The target is a DUF3437 domain-containing protein from Opisthokonta, possibly a single domain of it.

Target sequence: MFQKRFYEWSRESDERIRHAGVLALSAIVLAYPYSVPSFLPEVLMQLCPHTSDKQPMQGTAKKALSEFKRTHQDSWHEHKMQFSEDQLSILTDLLVSPNYYV

Starting nanobody, numbered sequentially along the chain: QVQLVESGGGLVQAGGSLRLSCAASGLTFEDSLLGWFRQAPGKEREFVAAILYPDLAEYADSVKGRFTISRDNSKNTQYLQMNSLKPEDTAVYYCAAVSLEPSDDDGQSFYWGQGTQVTVSS

The predicted pose of the binder on its target:
């Protein structure tokens, strides 16, 4: 809901506006290091495509996902219950890929 | 060492106004995405407002038309002008910044302030 405008920014052709959108989506993810509110899985899905975006969007998105993994890993069995199977598939592929950590 | 320091919170009657400020040290707000979140008792933290450029700002629906976010890069400070306050605006308000240039010491791009209490009485 509230992230709809930030998602729109992240799809803009102007690179500064697009990076601001990616930063905003990243900030939402980072605001919840130990919980998964109901909107967070969708924010993560909106952020994921930017891991294949050009710099600096790519670096920003990868850093946010790396921090998500780091802060949620100890409670992952509980936290993953907030995600659909399709969302988990996308997220798991990104977080275990060797290219993600480069 | 990045620090964000909020000020301007307090007790105000419904319909009143407050102006929150957030000043940074160790971080240059220029080229940063700046924002405010709030957390009411018993609720999850929620987005309030964000600004990248003076004419590129976004607001939560619950505050749109009443709150205005602004920035003054020369003072390395952001502001939240809150008008027509309602009891439901009562919360701890946190300023936030997302820097494009991570700190050399901690490598972080995302920073929060300690929060400032806003209480709106009926």
């Amino acid at each position: 809901m509230f992230q709809k405008r930030f998602y729109e920014w992240s799809r803009e052709s102007d690179e500064r506006i697009r990076h601001a959108g990616v930063l905003a989506l990243s900030a939402i993810v980072l605001a919840y290091p130990y919980s998964v509110p109901s909107f967070l899985p969708e924010v993560l899905m909106q952020l994921c495509p930017h891991t294949s975006d050009k710099q600096p969007m790519q670096g920003t998105a990868k850093k946010a996902l790396s921090e998500f993994k780091r802060t949620h890993q100890d409670s992952w069995h509980e936290h993953k219950m907030q995600f659909s199977e399709d969302q988990l598939s996308i997220l798991t592929d990104l977080l275990v890929s060797p290219n993600y950590y480069v | 060492q990045v620090q964000l320091v909020e000020s301007g919170g307090g007790l105000v009657q419904a319909g009143g106004s407050l102006r929150l400020s957030c000043a940074a040290s160790g971080l240059t707000f220029e080229d940063s995405l700046l924002g405010w979140f709030r957390q009411a008792p018993g609720k999850e933290r929620e987005f309030v407002a964000a600004i990248l450029y003076p004419d590129l700002a976004e607001y939560a629906d619950s505050v749109k038309g009443r709150f205005t976010i602004s920035r003054d890069n020369s003072k390395n400070t952001q502001y939240l002008q809150m008008n027509s306050l309602k009891p439901e605006d009562t919360a701890v308000y946190y300023c936030a910044a997302v820097s494009l240039e991570p700190s050399d010491d901690d490598g972080q791009s995302f920073y929060w302030g300690q929060g400032t209490q806003v209480t709106v009485s009926s």

Nothing here is measured in a lab; every structure and every outcome is a computed prediction.

## Step 1: L100A

The binder's Leu100, in CDR3, rests against the target's helical Leu23. Does L100A improve predicted recognition of the target?

No, recognition is essentially unaffected. Alanine only grazes Leu23, so the larger side chain's hydrophobic contact seems to contribute little. The starting design remains the reference, the best design so far, on which each step builds.

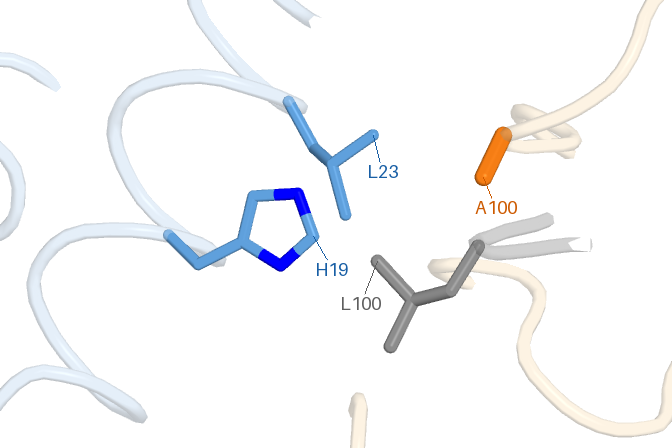
L100A beside the target's His19 and Leu23, with the old side chain in gray, the new one in orange and target residues in blue. These views use one predicted model apiece and draw its polar contacts as dashes; the text follows the consensus of the predictions, so the two can differ.

## Step 2: P102N

Pro102, also in CDR3, just brushes the target's Lys63. Is the P102N variant predicted to bind more strongly than the reference?

No, the two are about equivalent. Asparagine finds no lasting partner, and proline's rigid ring appears dispensable here. The reference stays.

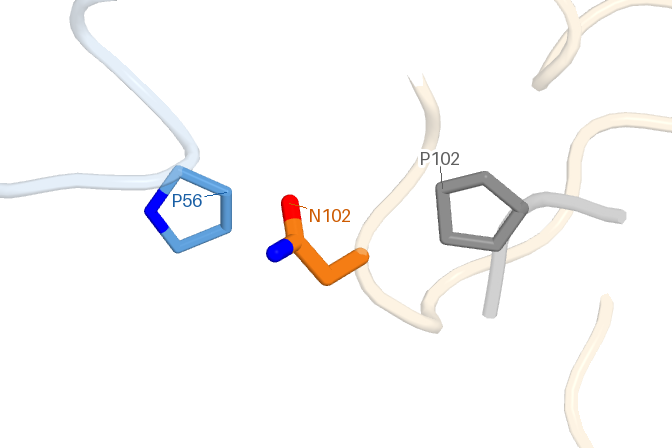
P102N near the target's Pro56, with the old binder laid onto the new pose.

## Step 3: L52D and E58D

In CDR2, Leu52 lies against the target's Ala20, while Glu58 lies along its Arg5, Phe6 and Trp9 and forms a salt bridge with Arg5. With L52D and E58D, is predicted binding tightened or loosened?

Loosened, by the look of it, and the complex can no longer be modelled with confidence. Asp52 would bring a charge to a nonpolar contact, and Asp58 has less reach than glutamate. Either could be responsible, and neither is kept.

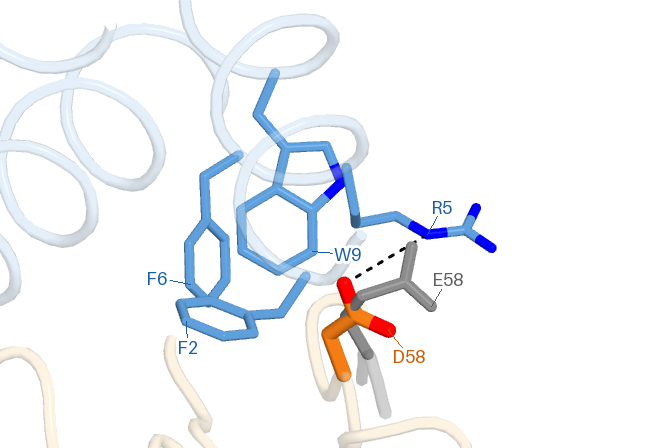
E58D with the target's Phe2, Arg5, Phe6 and Trp9.

## Step 4: A50N and L100S

Ala50 in CDR2 sits against the target's Phe6, and Leu100 against its Leu23. Do A50N and L100S improve predicted recognition?

No, recognition worsens, and no reliable pose emerges. Since shortening Leu100 was tolerated in step 1, suspicion falls on the larger, polar asparagine beside the Phe6 ring, although serine is not tested alone. The pair is dropped.

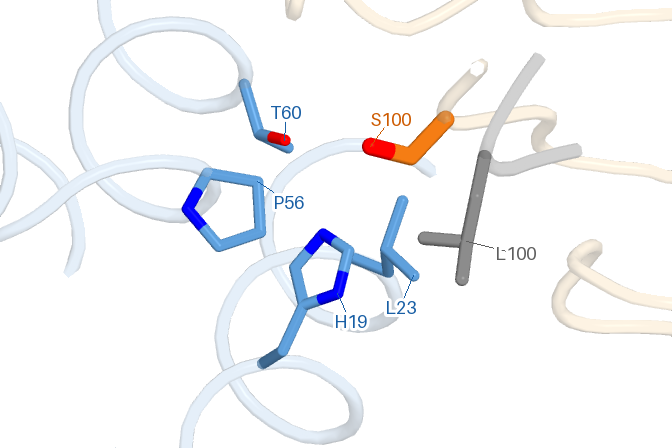
L100S with the target's His19, Leu23, Pro56 and Thr60.

## Step 5: Y53D

Tyr53 in CDR2 leans on the target's Arg16 and hydrogen-bonds to it. Is the Y53D variant a stronger predicted binder than the reference?

No, it is about equivalent. Aspartate forms a salt bridge with Arg16, which plausibly makes up for the lost ring contact. Tyrosine stays.

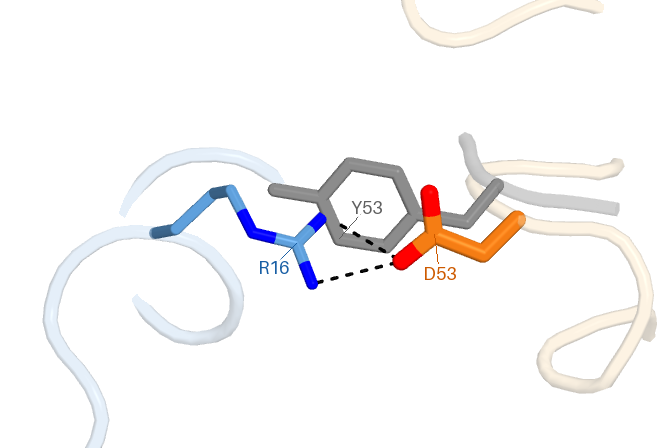
Y53D beside the target's Arg16.

## Step 6: L56I and F110D

Leu56 in CDR2 contacts the target's Trp9 and Ile17, and Phe110 in CDR3 covers its Ala27. With L56I and F110D, is modelled binding tightened or loosened?

Loosened, it appears, with the binder's placement left uncertain. Replacing an aromatic ring with a carboxylate against a nonpolar helix face is the likelier cause, but isoleucine's different branching could also matter. Both mutations are discarded.

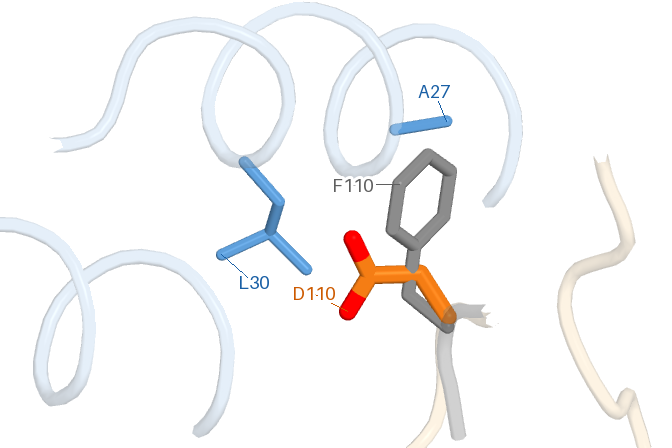
F110D near the target's Ala27 and Leu30, with the variant laid onto the earlier design's pose.

## Step 7: E58W

Glu58 pairs its charge with the target's Arg5 and also touches Phe6 and Trp9. Does E58W improve predicted recognition?

No, recognition worsens, and the prediction settles on no trustworthy arrangement. Tryptophan might seem a natural neighbor for aromatic residues, but it cannot form the salt bridge and may be too bulky for the space. The reference is unchanged.

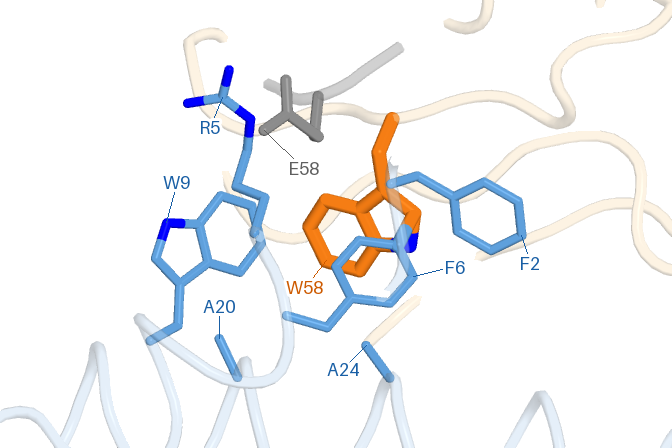
E58W among target residues including Phe2, Arg5, Phe6 and Trp9.

## Step 8: P54T and P102I

Pro54 in CDR2 has no persistent contact with the target, and Pro102 in CDR3 only skims its Lys63. Is the variant with P54T and P102I predicted to bind more strongly than the reference?

Yes, more strongly. Neither new residue holds a steady contact, so direct interactions do not explain the gain. Removing prolines may let the loops settle differently, though replacing Pro102 with asparagine did not help. Neither mutation can be credited alone, and both enter the new reference.

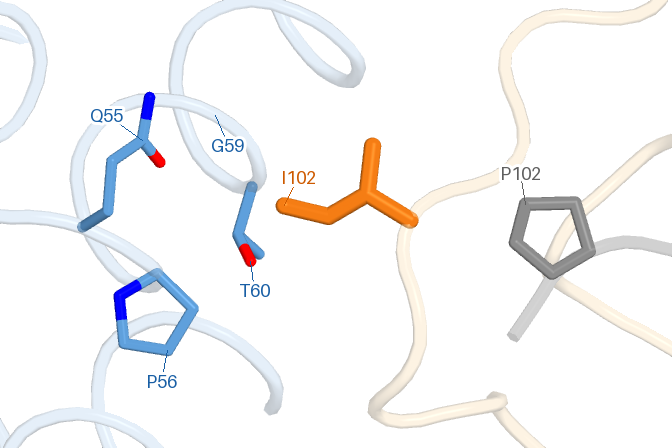
P102I near the target's Gln55, Pro56, Gly59 and Thr60, with the old binder laid onto the new pose.

## Step 9: L56G and S103D

Leu56 now rests on the target's Trp9, while Ser103 in CDR3 has no regular partner. With L56G and S103D, is predicted binding tightened or loosened?

Loosened, by the look of it. Gly56 hardly reaches Trp9, and Asp103 makes no stable contact. Losing hydrophobic cover for the tryptophan is a reasonable explanation, although the added charge cannot be excluded. Neither change is retained.

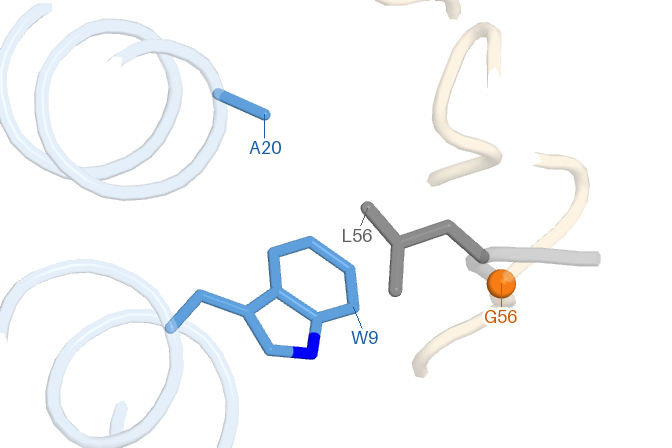
L56G with the target's Trp9 and Ala20.

## Step 10: E58A

Glu58 still has its salt bridge to the target's Arg5 and its contacts with Phe6 and Trp9. Does E58A improve predicted recognition?

No, recognition is about the same. Alanine still touches Arg5 and Phe6, and the binder's Tyr53 picks up a hydrogen bond to the target's Arg16. The salt bridge thus looks dispensable, which suggests that bulk was tryptophan's main problem in step 7. The reference keeps Glu58.

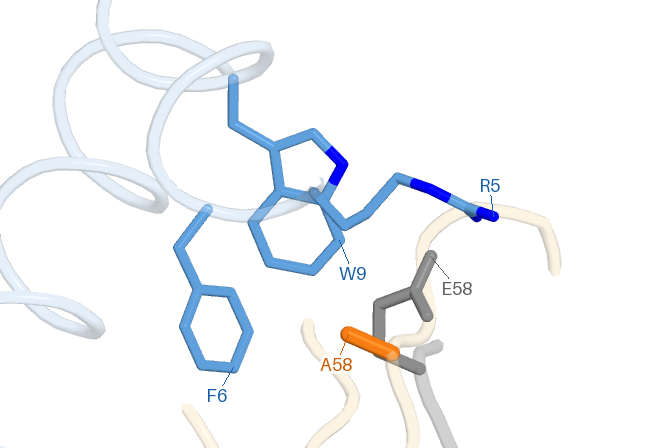
E58A with the target's Arg5, Phe6 and Trp9.

## Step 11: L33I

Leu33 in CDR1 nestles against the target's Leu23 and Ala24. Is the L33I variant a stronger predicted binder than the reference?

No, it is weaker, and its docking becomes uncertain. Isoleucine is the same size as leucine and similarly hydrophobic, but branches closer to the backbone, so shape probably matters against this helix. Leucine stays.

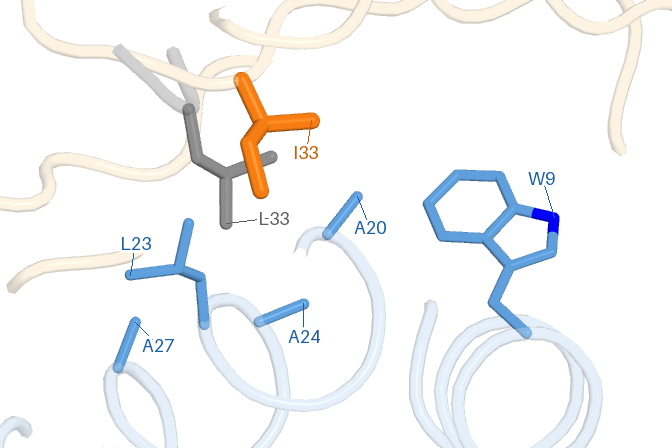
L33I among the target's Trp9, Ala20, Leu23, Ala24 and Ala27.

## Step 12: D55G and I102P

Asp55 in CDR2 lightly touches the target's Arg16, and Ile102 in CDR3 has no consistent contact. With D55G and I102P, is modelled binding tightened or loosened?

Loosened, it seems, and no dependable pose is found. The pair removes a negative charge near Arg16, makes CDR2 more flexible and undoes part of step 8. These effects cannot be separated, and the reference stands.

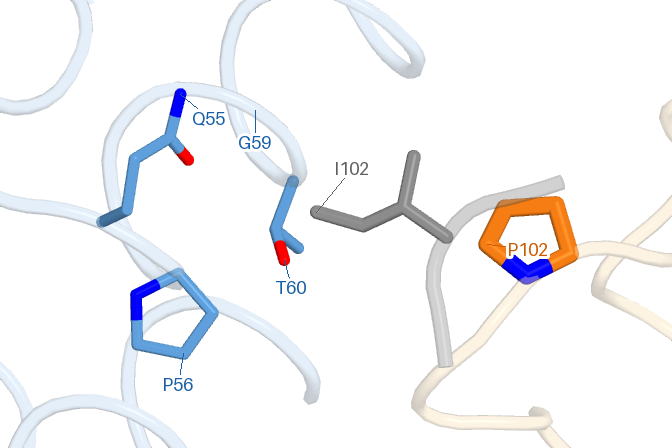
I102P near the target's Gln55, Pro56, Gly59 and Thr60, with the variant laid onto the earlier design's pose.

## Step 13: Y53K

In the reference, Tyr53 lies against the target's Arg16. Does Y53K improve predicted recognition?

No, recognition worsens sharply, and the binder cannot be placed with confidence. Lysine would set a positive charge beside arginine. Repulsion is a likely reason, given that negatively charged aspartate was tolerated here in step 5. The mutation is dropped.

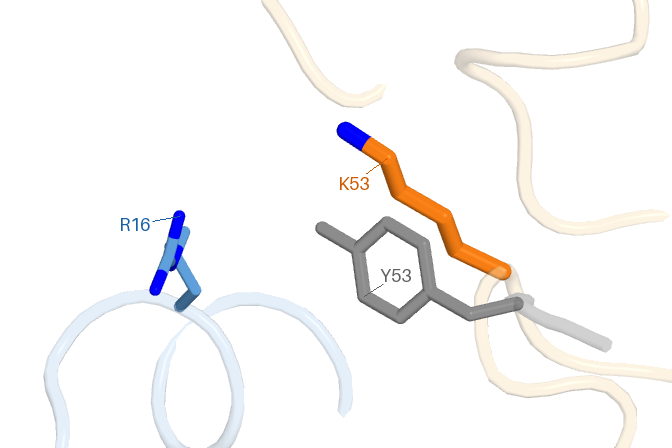
Y53K beside the target's Arg16.

## Step 14: S99D

Ser99 in CDR3 makes no sustained contact with the target. Is the S99D variant expected to bind more strongly than the reference?

No, the two are about level. Aspartate finds no partner either, so its charge seems to have nothing to act on. Serine stays.

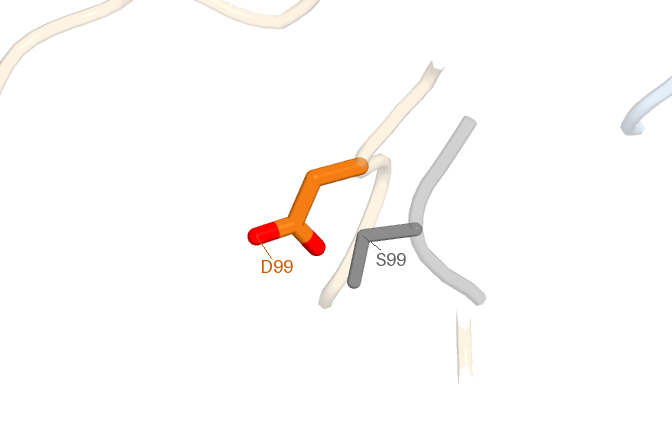
S99D, with no target residue close enough to be drawn.

## Step 15: A57T

Ala57 in CDR2 makes only glancing contact with the target's Trp9. With A57T, is predicted binding tightened or loosened?

Tightened, by the look of it. The backbone of Thr57 hydrogen-bonds to the target's Arg5. Alanine has the same backbone groups, so the effect is probably indirect: threonine favors an extended conformation and may hold this stretch in position for the bond. This variant becomes the reference.

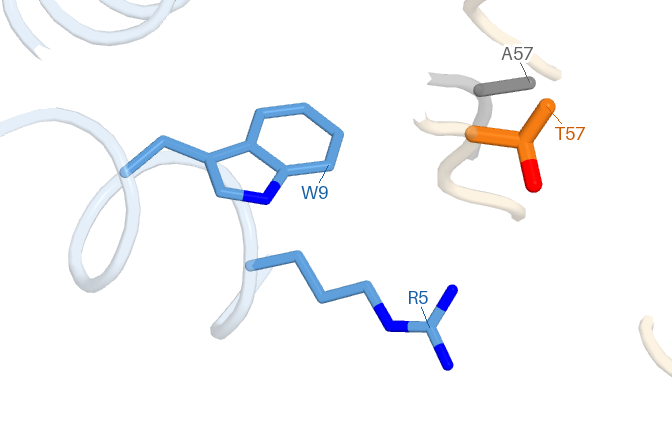
A57T with the target's Arg5 and Trp9.

## Step 16: Y53W

Tyr53 now contacts the target's Arg16 and Ala20 and hydrogen-bonds to the backbone of Arg16. Does Y53W improve predicted recognition?

No, recognition worsens. Tryptophan still touches both residues, but the hydrogen bond disappears. A larger ring apparently does not make up for losing a well-placed polar interaction, and tyrosine is retained.

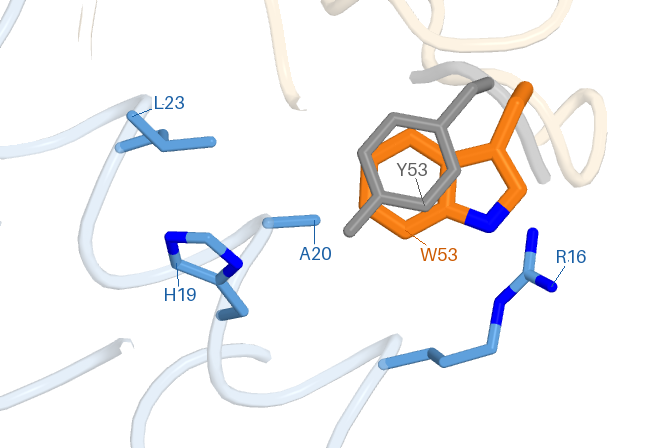
Y53W with the target's Arg16, His19, Ala20 and Leu23.

## Step 17: Y53S and T54Q

Tyr53 holds the target's Arg16 and Ala20, while neighboring Thr54 only grazes Arg16. Is the variant with Y53S and T54Q a stronger predicted binder than the reference?

No, it is far weaker. Neither new residue keeps a steady hold on the target. Serine offers neither tyrosine's reach nor aspartate's charge, which may explain the loss, but Gln54 could share the blame. Both are discarded.

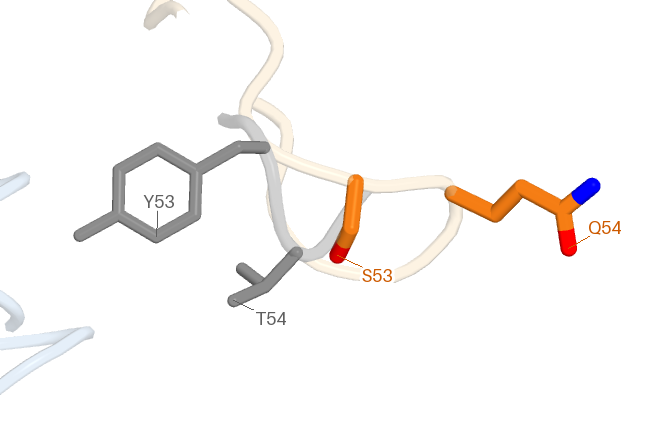
Y53S and T54Q, with the old binder laid onto the new pose and no target residue close enough to be drawn.

## Step 18: L100D

Leu100 in CDR3 now lies against the target's His19 and Leu23. With L100D, is predicted binding tightened or loosened?

Tightened, and by a large margin. Asp100 hydrogen-bonds to the target's His19 and Thr60 and also rests against Thr60. Elsewhere, the binder's Glu58 gains a hydrogen bond to the target's Gln3 and loses contact with Trp9. The carboxylate probably satisfies polar neighbors that neither leucine nor alanine can bond with, which fits the lack of change in step 1. The mutation is kept.

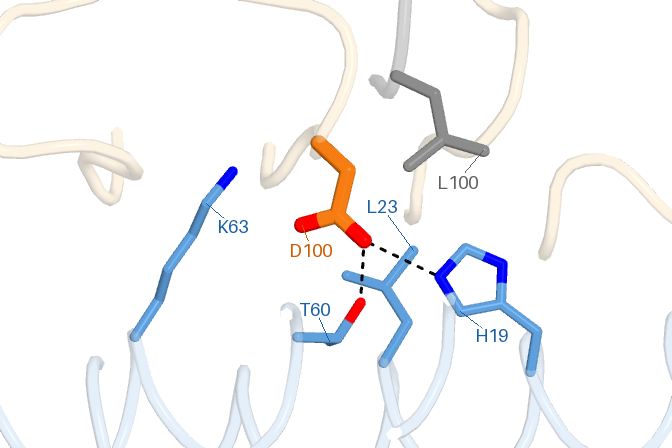
L100D with the target's His19, Leu23, Thr60 and Lys63.

## What the predictions favor

The best design carries P54T, A57T, L100D and P102I. It is predicted to bind far better than the starting nanobody, with a confidently modelled interface.

Final sequence: QVQLVESGGGLVQAGGSLRLSCAASGLTFEDSLLGWFRQAPGKEREFVAAILYTDLTEYADSVKGRFTISRDNSKNTQYLQMNSLKPEDTAVYYCAAVSDEISDDDGQSFYWGQGTQVTVSS

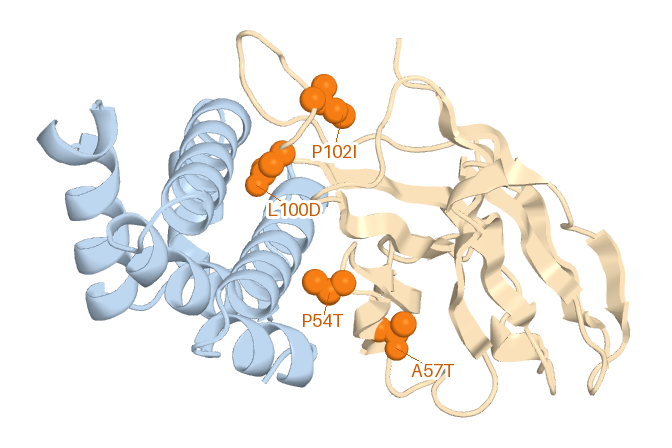
The whole final complex, with the target in pale blue, the binder in pale orange and the side chains that differ from the start as orange spheres.

The predictions favor a well-fitted hydrophobic core. The binder's Leu33, Val98 and Phe110 cover the target's helix from Leu23 to Ala31, and leucine is preferred to isoleucine at position 33. The binder's Ala50 meets Phe6, and its Leu52 and Leu56 meet Trp9, though these positions and Phe110 were changed only in pairs. The framework contributes too, untested by mutation: Phe47 lies against the target's Phe2, Gln3 and Phe6, while Phe37, Glu44, Arg45 and Trp112 gather around its Ala31 and Tyr32.

Around that core, the predictions favor precisely placed polar groups. Aspartate at binder position 100, bridging the target's His19 and Thr60, gives the largest gain. Tyrosine suits position 53, combining ring contact with hydrogen bonds around Arg16, His19 and Ala20, although aspartate matched it in the starting design. Threonine at 57 appears to support a backbone bond to Arg5, and position 58 accepts glutamate or alanine. Thr54 and Ile102 help as a pair, for reasons the contacts leave open.

The predictions disfavor a positive charge facing the target's Arg16, tryptophan at binder positions 53 or 58 and, less certainly, polar substitutions or lost side chains in the hydrophobic core.